Interviewer: What surface does this binder cover?

Designer: The target is a cupin from Actinomycetes. The minibinder lies across several of its strands and a neighbouring helical stretch, where small hydrophobic side chains mix with charged groups and exposed backbone. Nothing here is measured: all structures and effects come from a prediction model.

Interviewer: The target sequence is MSHPVDDDSKPVDLAALGATLLAATGEDHAGGRAAKTVLHEPGLRATVIALRAGHELAEHDAPPAATLYVHTGQVQLRSDGREQVLTVGQLIAIPHERHSLFAKTDAVVVLTVRYE

The starting binder is HLTKRDLYKQGYDPLFEIKEADGTTIIQMDKDKTTYVAKLDKNNRVIYLAYLENGKWKVILKQ

Predicted complex (target, then binder):
């Protein structure tokens, strides 16, 4: 028996959440990163991620499909010897191979993942 | 010892892992709409666990 999905969600204020997460990146145990899942449905997750400049987030498993949206700052998406610089307002499909995300500035991104 | 696997069995859903140069690992996780961070030593033992509240990490466990 499947469980009903909670669909009384409210809009996420990315500016306010991003600022909160960036403040949280400053603790030693945060390692320059802080994240919050803002949508978690069967097969779909959206996570807001703050990265302090100079920090990297590596992904070990390629998801079936994912997008990366840059809300604040500038990042590099690195994959298989290639780099793509992304800035505010840009959205890109995540490659299906191993990749990493490097923050050129303090940055806030939204990672949306379809998974099985 | 509390391990990464023990956390996942307790319903912590991993968001990402970061391997530090000193051999420790930082994991950020989600549970019940709350963001958590754990730090693991080089033997995969949880040495730090905290949750995020108002931009600050509130410690649950520290060894």
């Amino acid at each position: 028996m499947s469980h009903p999905v909670d669909d009384d969600s409210k809009p996420v204020d990315l500016a306010a959440l991003g600022a909160t997460l960036l403040a949280a990146t400053g603790e030693d145990h945060a390692g320059g990163r802080a994240a919050k899942t803002v949508l978690h449905e069967p097969g779909l997750r959206a996570t807001v991620i703050a990265l302090r400049a100079g920090h990297e987030l590596a992904e070990h498993d390629a998801p079936p499909a994912a997008t990366l949206y840059v809300h604040t700052g500038q990042v590099q998406l690195r994959s298989d010897g290639r780099e793509q610089v992304l800035t505010v307002g840009q959205l890109i499909a995540i490659p299906h191979e191993r990749h990493s995300l490097f923050a050129k500035t303090d940055a806030v991104v939204v990672l949306t993942v379809r998974y099985e | 010892h509390l391990t990464k696997r023990d956390l996942y069995k307790q319903g912590y859903d991993p968001l990402f892992e970061i391997k530090e140069a000193d051999g420790t690992t930082i994991i950020q996780m989600d549970k019940d709409k709350t963001t958590y961070v754990a730090k693991l030593d080089k033997n995969n033992r949880v040495i730090y666990l905290a949750y995020l509240e108002n931009g600050k990490w509130k410690v649950i466990l520290k060894q």

How do they meet?

Designer: The binder's first strand lays F16 against target R33, A35 and L57, while its D13 forms a salt bridge with target R45. Binder Q28 and T35 hydrogen-bond to the target's backbone, and binder W57 covers target A24, E27 and A30.

Interviewer: All replacements are in the binder. Would I26A, L52F and N54S together make it worse or better?

Designer: Worse, by prediction. L52 rests against the target's helical A24, I26 grazes target H29 through G31, and N54 brushes target T20. The mutant has no reliable modelled placement, so I can't describe new contacts or single out a replacement.

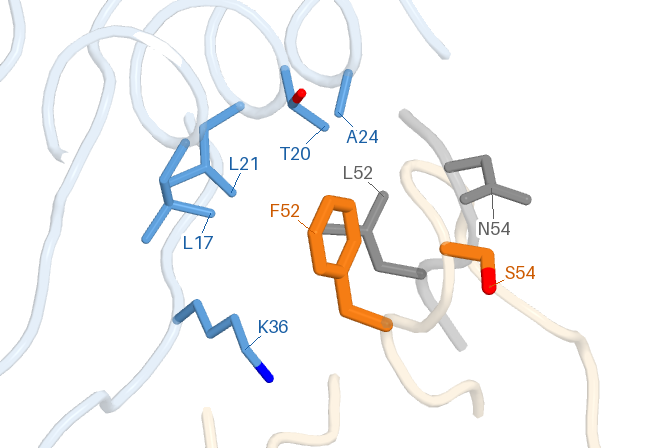
L52F and N54S near target T20, L21 and A24, with old side chains gray, new ones orange and target residues blue. Each close-up shows one of several predicted models, with close polar atoms joined by dashes; the text counts only contacts that most of the models share.

Interviewer: Is the F16S mutant a stronger binder?

Designer: No, it's predicted to be weaker. The model can no longer place the binder with confidence. Serine is small and polar, so it probably cannot fill the space the ring occupies among target R33, A35 and L57.

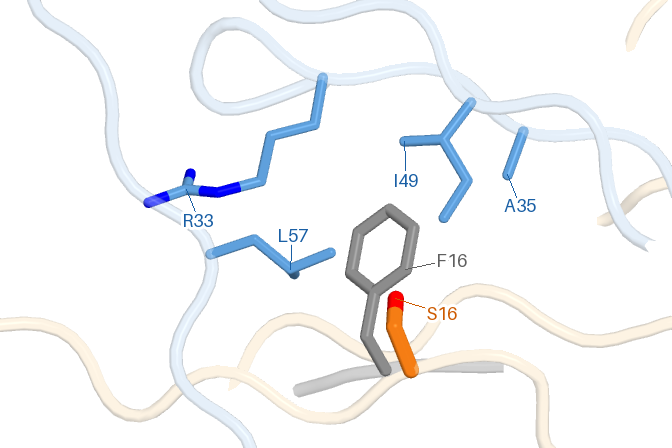
F16S with target R33, A35, I49 and L57.

Interviewer: Is W57H worth pursuing?

Designer: Not for binding, which is predicted to stay about level. On the fifth strand, histidine gives up tryptophan's broad contact and its bond to target A24's backbone, but hydrogen-bonds to target E27. That may compensate, though contacts also shift along the binder's first strand.

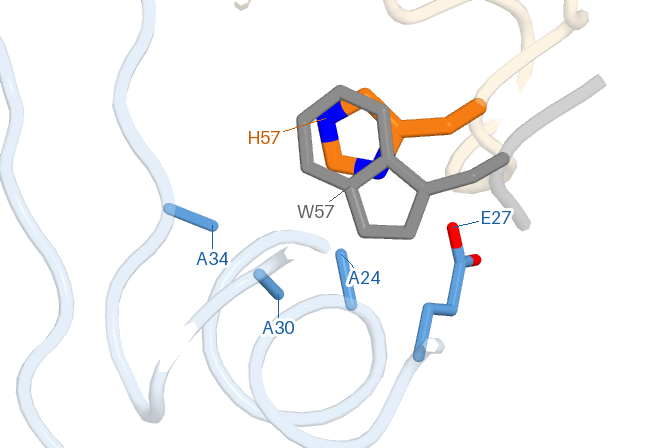
W57H with target A24, E27, A30 and A34.

Interviewer: Would E20Q with V37M hurt or help?

Designer: Neither, the model suggests. On the third strand, methionine reaches target H29 and A30, where valine only skims H29. Position 20 loses its faint contact with target R33. The working design is still the starting one.

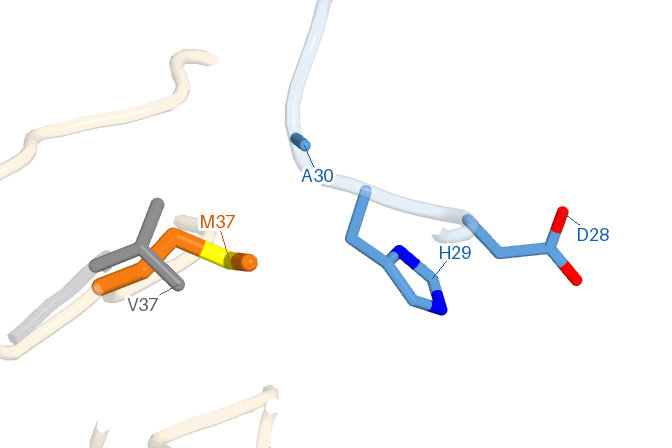
V37M with target D28, H29 and A30.

Interviewer: Do D30F, K33R and W57I give a stronger binder?

Designer: No, a weaker one is expected. Beforehand, D30 lies lightly against target T37, the loop residue K33 makes a backbone hydrogen bond with target K36, and W57 covers the helix. Afterwards there is no trustworthy arrangement. Isoleucine lacks the hydrogen-bonding ring shared by tryptophan and histidine, but either other replacement could be responsible.

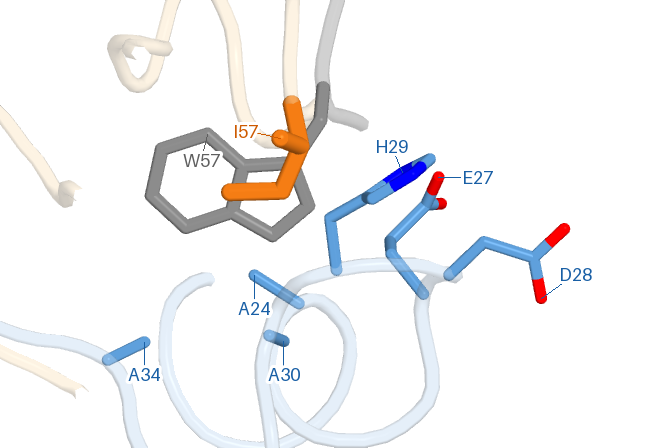
W57I with target A24, E27, H29 and A30.

Interviewer: Is D13M worth taking further?

Designer: Not for predicted binding, which hardly moves. The salt bridge to target R45 goes, and methionine leans on target H40 instead. That charge pair seems dispensable.

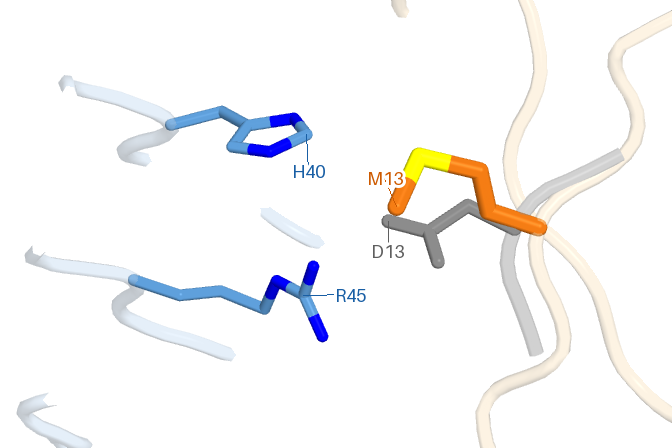
D13M with target H40 and R45.

Interviewer: Would D13E with I18Y be worse or better?

Designer: Neither, as computed. Glutamate trades the R45 salt bridge for a hydrogen bond to target H40. Tyrosine lies against target R33 just as isoleucine does, so its extra bulk brings no evident advantage.

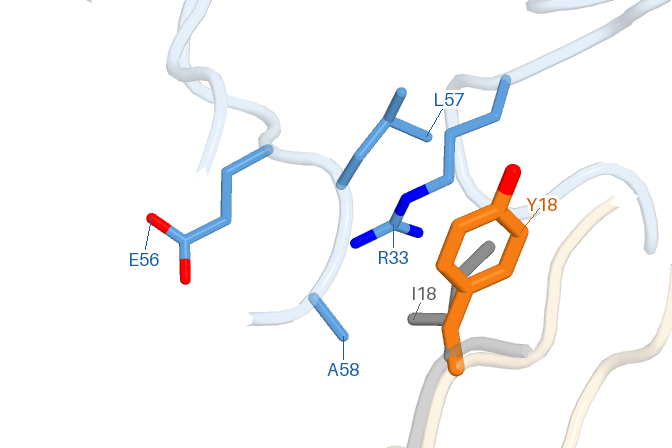
I18Y with target R33, E56, L57 and A58.

Interviewer: Does I18N alone bind more strongly?

Designer: Yes, it's predicted to, and it becomes the working design. Asparagine keeps the contact with target R33 and adds hydrogen bonds to that residue and to the backbone of target E56. Binder F16 also reaches target I49. A short amide can both donate and accept hydrogen bonds, which plausibly suits this polar spot better than isoleucine or a long aromatic.

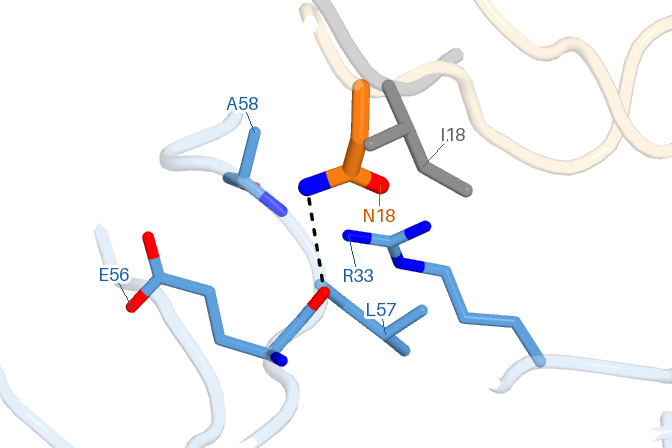
I18N with target R33, E56, L57 and A58.

Interviewer: Is F16A with E20L worth pursuing?

Designer: No, predicted binding is far worse. In the working design, F16 nestles among target R33, A35, I49 and L57, and E20 forms a salt bridge with R33. The replacements remove both ring and charge, and no dependable complex emerges. This echoes F16S, though losing the salt bridge may contribute.

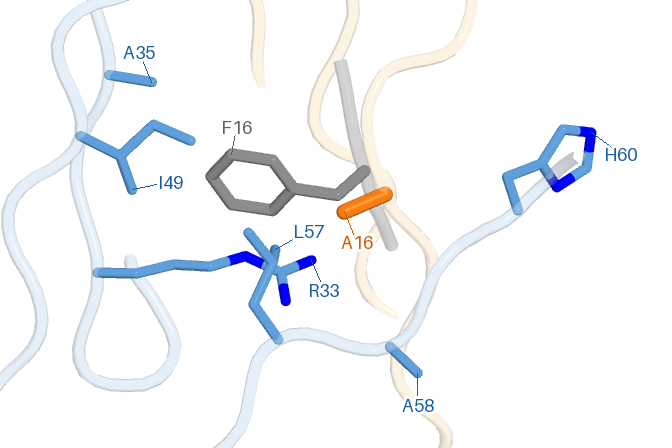
F16A with target R33, A35, I49 and L57.

Interviewer: What would F16Y with Q28M do to binding?

Designer: Worsen it, the model says. Tyrosine leaves target R33, A35 and I49, sits against L57 through E59 and L111, and hydrogen-bonds to H99. Methionine touches R33 and A35 but loses glutamine's bond to the R33 backbone. The binder's first strand gains backbone bonds to target A58 and H60, while binder N18 loses its bond to R33 and T35 its bond to A35. The hydroxyl may pull the strand into a poorer position, but Q28M could matter too.

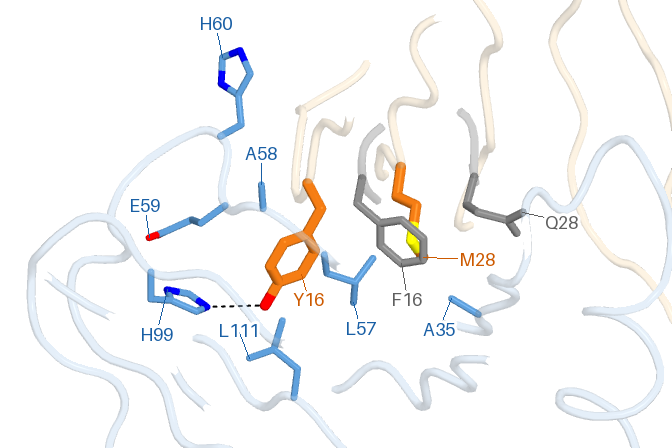
F16Y and Q28M with target A35, L57, H99 and L111.

Interviewer: Is the L15I and Y48L mutant stronger?

Designer: No, it's expected to bind about as well. Isoleucine settles more closely on target A35, and leucine on the fourth strand keeps tyrosine's contact with target H29. Binder F16 loses target I49, and binder D30 its bond to target T37, so gains and losses may cancel.

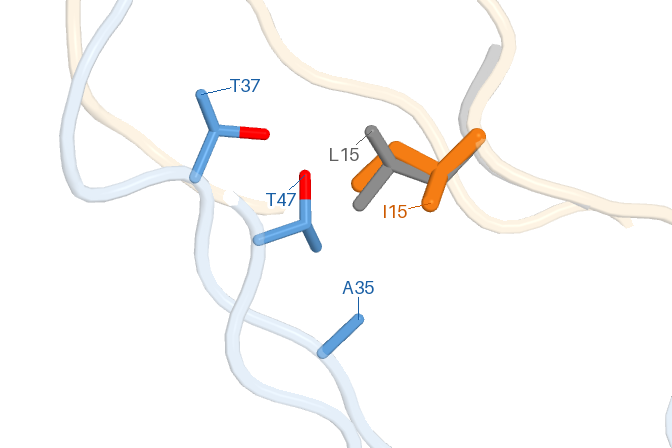
L15I with target A35, T37 and T47.

Interviewer: Does T35E with L52N merit pursuing?

Designer: No, it binds worse in the prediction. Glutamate gains a salt bridge with target K36 but gives up threonine's hydrogen bond to the target A35 backbone. Position 52 stays marginal near target A24, and binder N18 loses its bond to R33. Perhaps a flexible charge pair is a poor substitute for a short backbone anchor, though the replacements aren't separated.

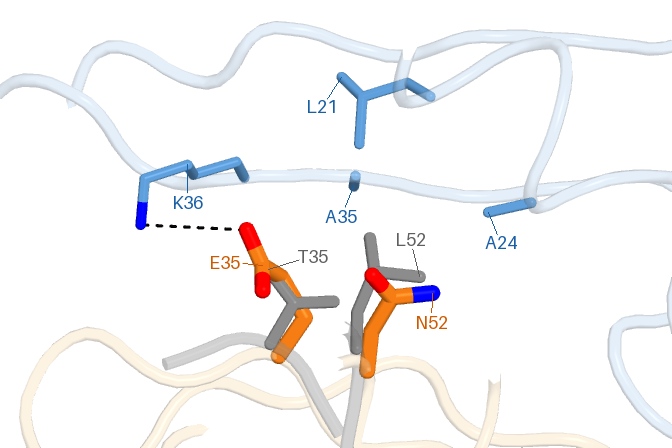
T35E and L52N with target L21, A24, A35 and K36.

Interviewer: Would Y8K, I26T and K39R make things worse or better?

Designer: Better, by prediction, and all three enter the working design. Arginine on the third strand keeps lysine's contact with target H29 and adds hydrogen bonds to the backbone of D28 and H29, a task its guanidinium group suits. Threonine meets target A30 as isoleucine does, and helical position 8 has no lasting target contact either way. Binder V37 and Y48 also gain target A30 and E27, respectively. Arginine is a plausible contributor, but its effect isn't isolated.

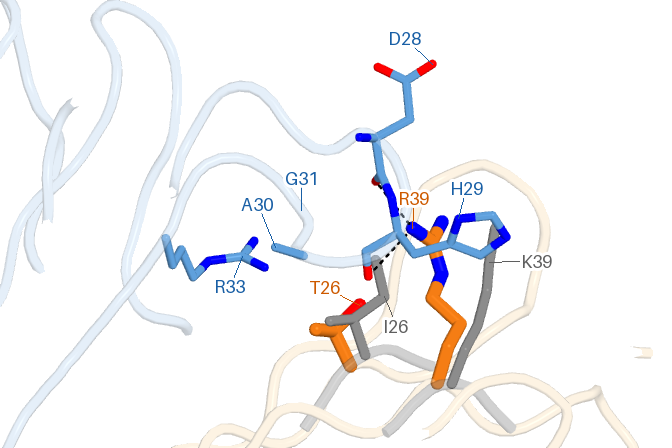
I26T and K39R with target D28, H29 and A30.

Interviewer: Does F16M with T26I strengthen binding?

Designer: No, the model expects it to weaken. Methionine keeps target A35, I49 and L57 and adds R33 and A34, but loses L111. Isoleucine still meets target A30, yet the recent V37 and Y48 contacts disappear, as does R39's bond to the H29 backbone. A rigid ring may seat the binder better, or threonine may help its neighbours.

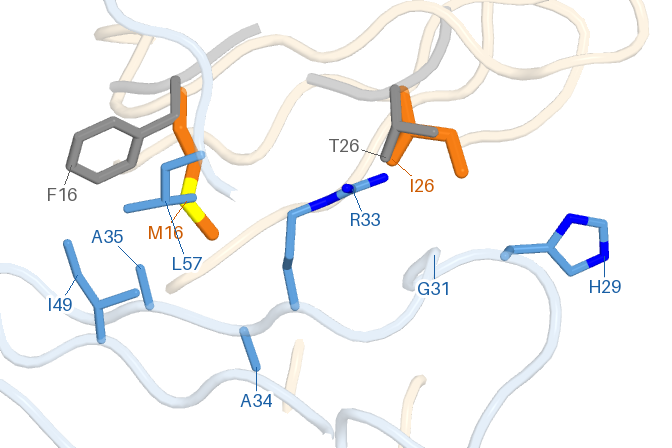
F16M and T26I with target R33, A35, I49 and L57.

Interviewer: Are H1M, E17Q and D30E worth pursuing together?

Designer: Not for binding, where the prediction is about unchanged. Position 1 stays off the interface, and position 17 only brushes target A58. On the second strand, glutamate rests against target T37 without aspartate's hydrogen bond. None is carried forward from this mutant.

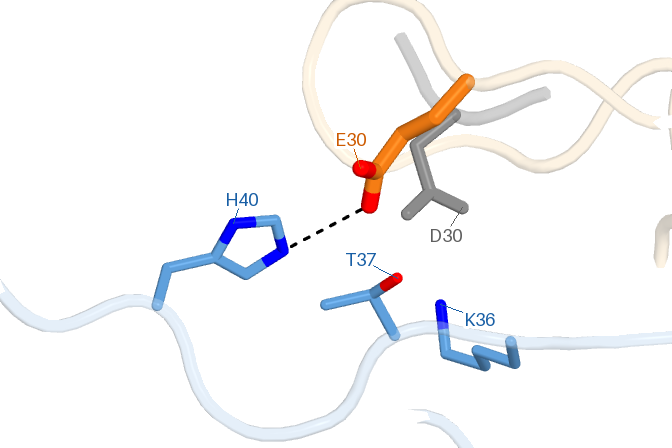
D30E with target K36, T37 and H40.

Interviewer: Would P14F with D30E hurt or help?

Designer: It's predicted to help, and both are kept. Here glutamate lies against target T37 and hydrogen-bonds to both its side chain and backbone. Binder Q28 switches its backbone partner from target R33 to A30. Proline grazes target R45, whereas phenylalanine has no consistent contact. Since D30E brings no gain in the previous combination, context seems to matter. Removing proline might relax the first strand, but the contacts don't establish that.

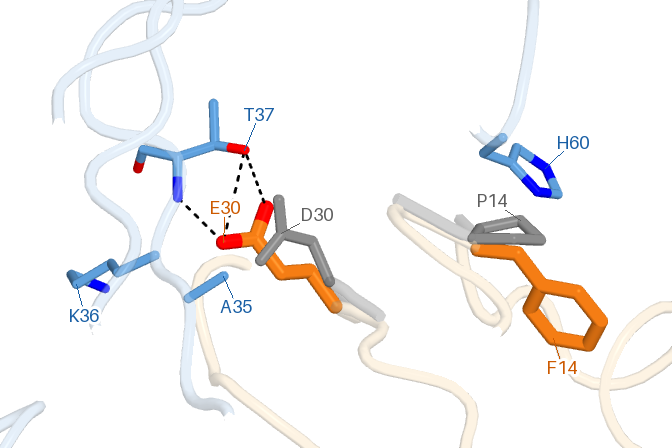
D30E and P14F with target A35, K36, T37 and H60.

Interviewer: Which design comes out best overall?

Designer: That last one, carrying Y8K, P14F, I18N, I26T, D30E and K39R. Its modelled interface is confident, and its predicted binding is far better than at the start.

Its sequence is HLTKRDLKKQGYDFLFENKEADGTTTIQMEKDKTTYVARLDKNNRVIYLAYLENGKWKVILKQ

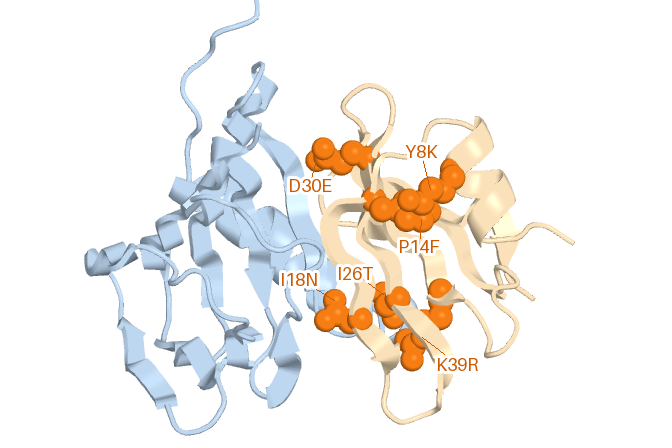
The final complex, with the target pale blue, the binder pale orange and side chains that differ from the start as orange spheres.

Interviewer: So what does this target want from a binder?

Designer: The predictions favor phenylalanine at binder position 16, against the hydrophobic patch of target A35, I49, L57 and L111. Around it they favor polar side chains that reach the target's backbone: in the final design, N18 to A58, Q28 to A30, E30 to T37, T35 to A35, and R39 to D28 and H29. Binder E20 pairs with target R33, and W57 covers the helix, where histidine also serves. Positions 13, 15 and 48 appear more forgiving.

Avoid shrinking F16, and be wary of tyrosine or methionine there, or of trading the backbone bonds of Q28 and T35 for hydrophobic contact or a salt bridge. Apart from F16S, those cautions come from combined replacements, so they are less certain.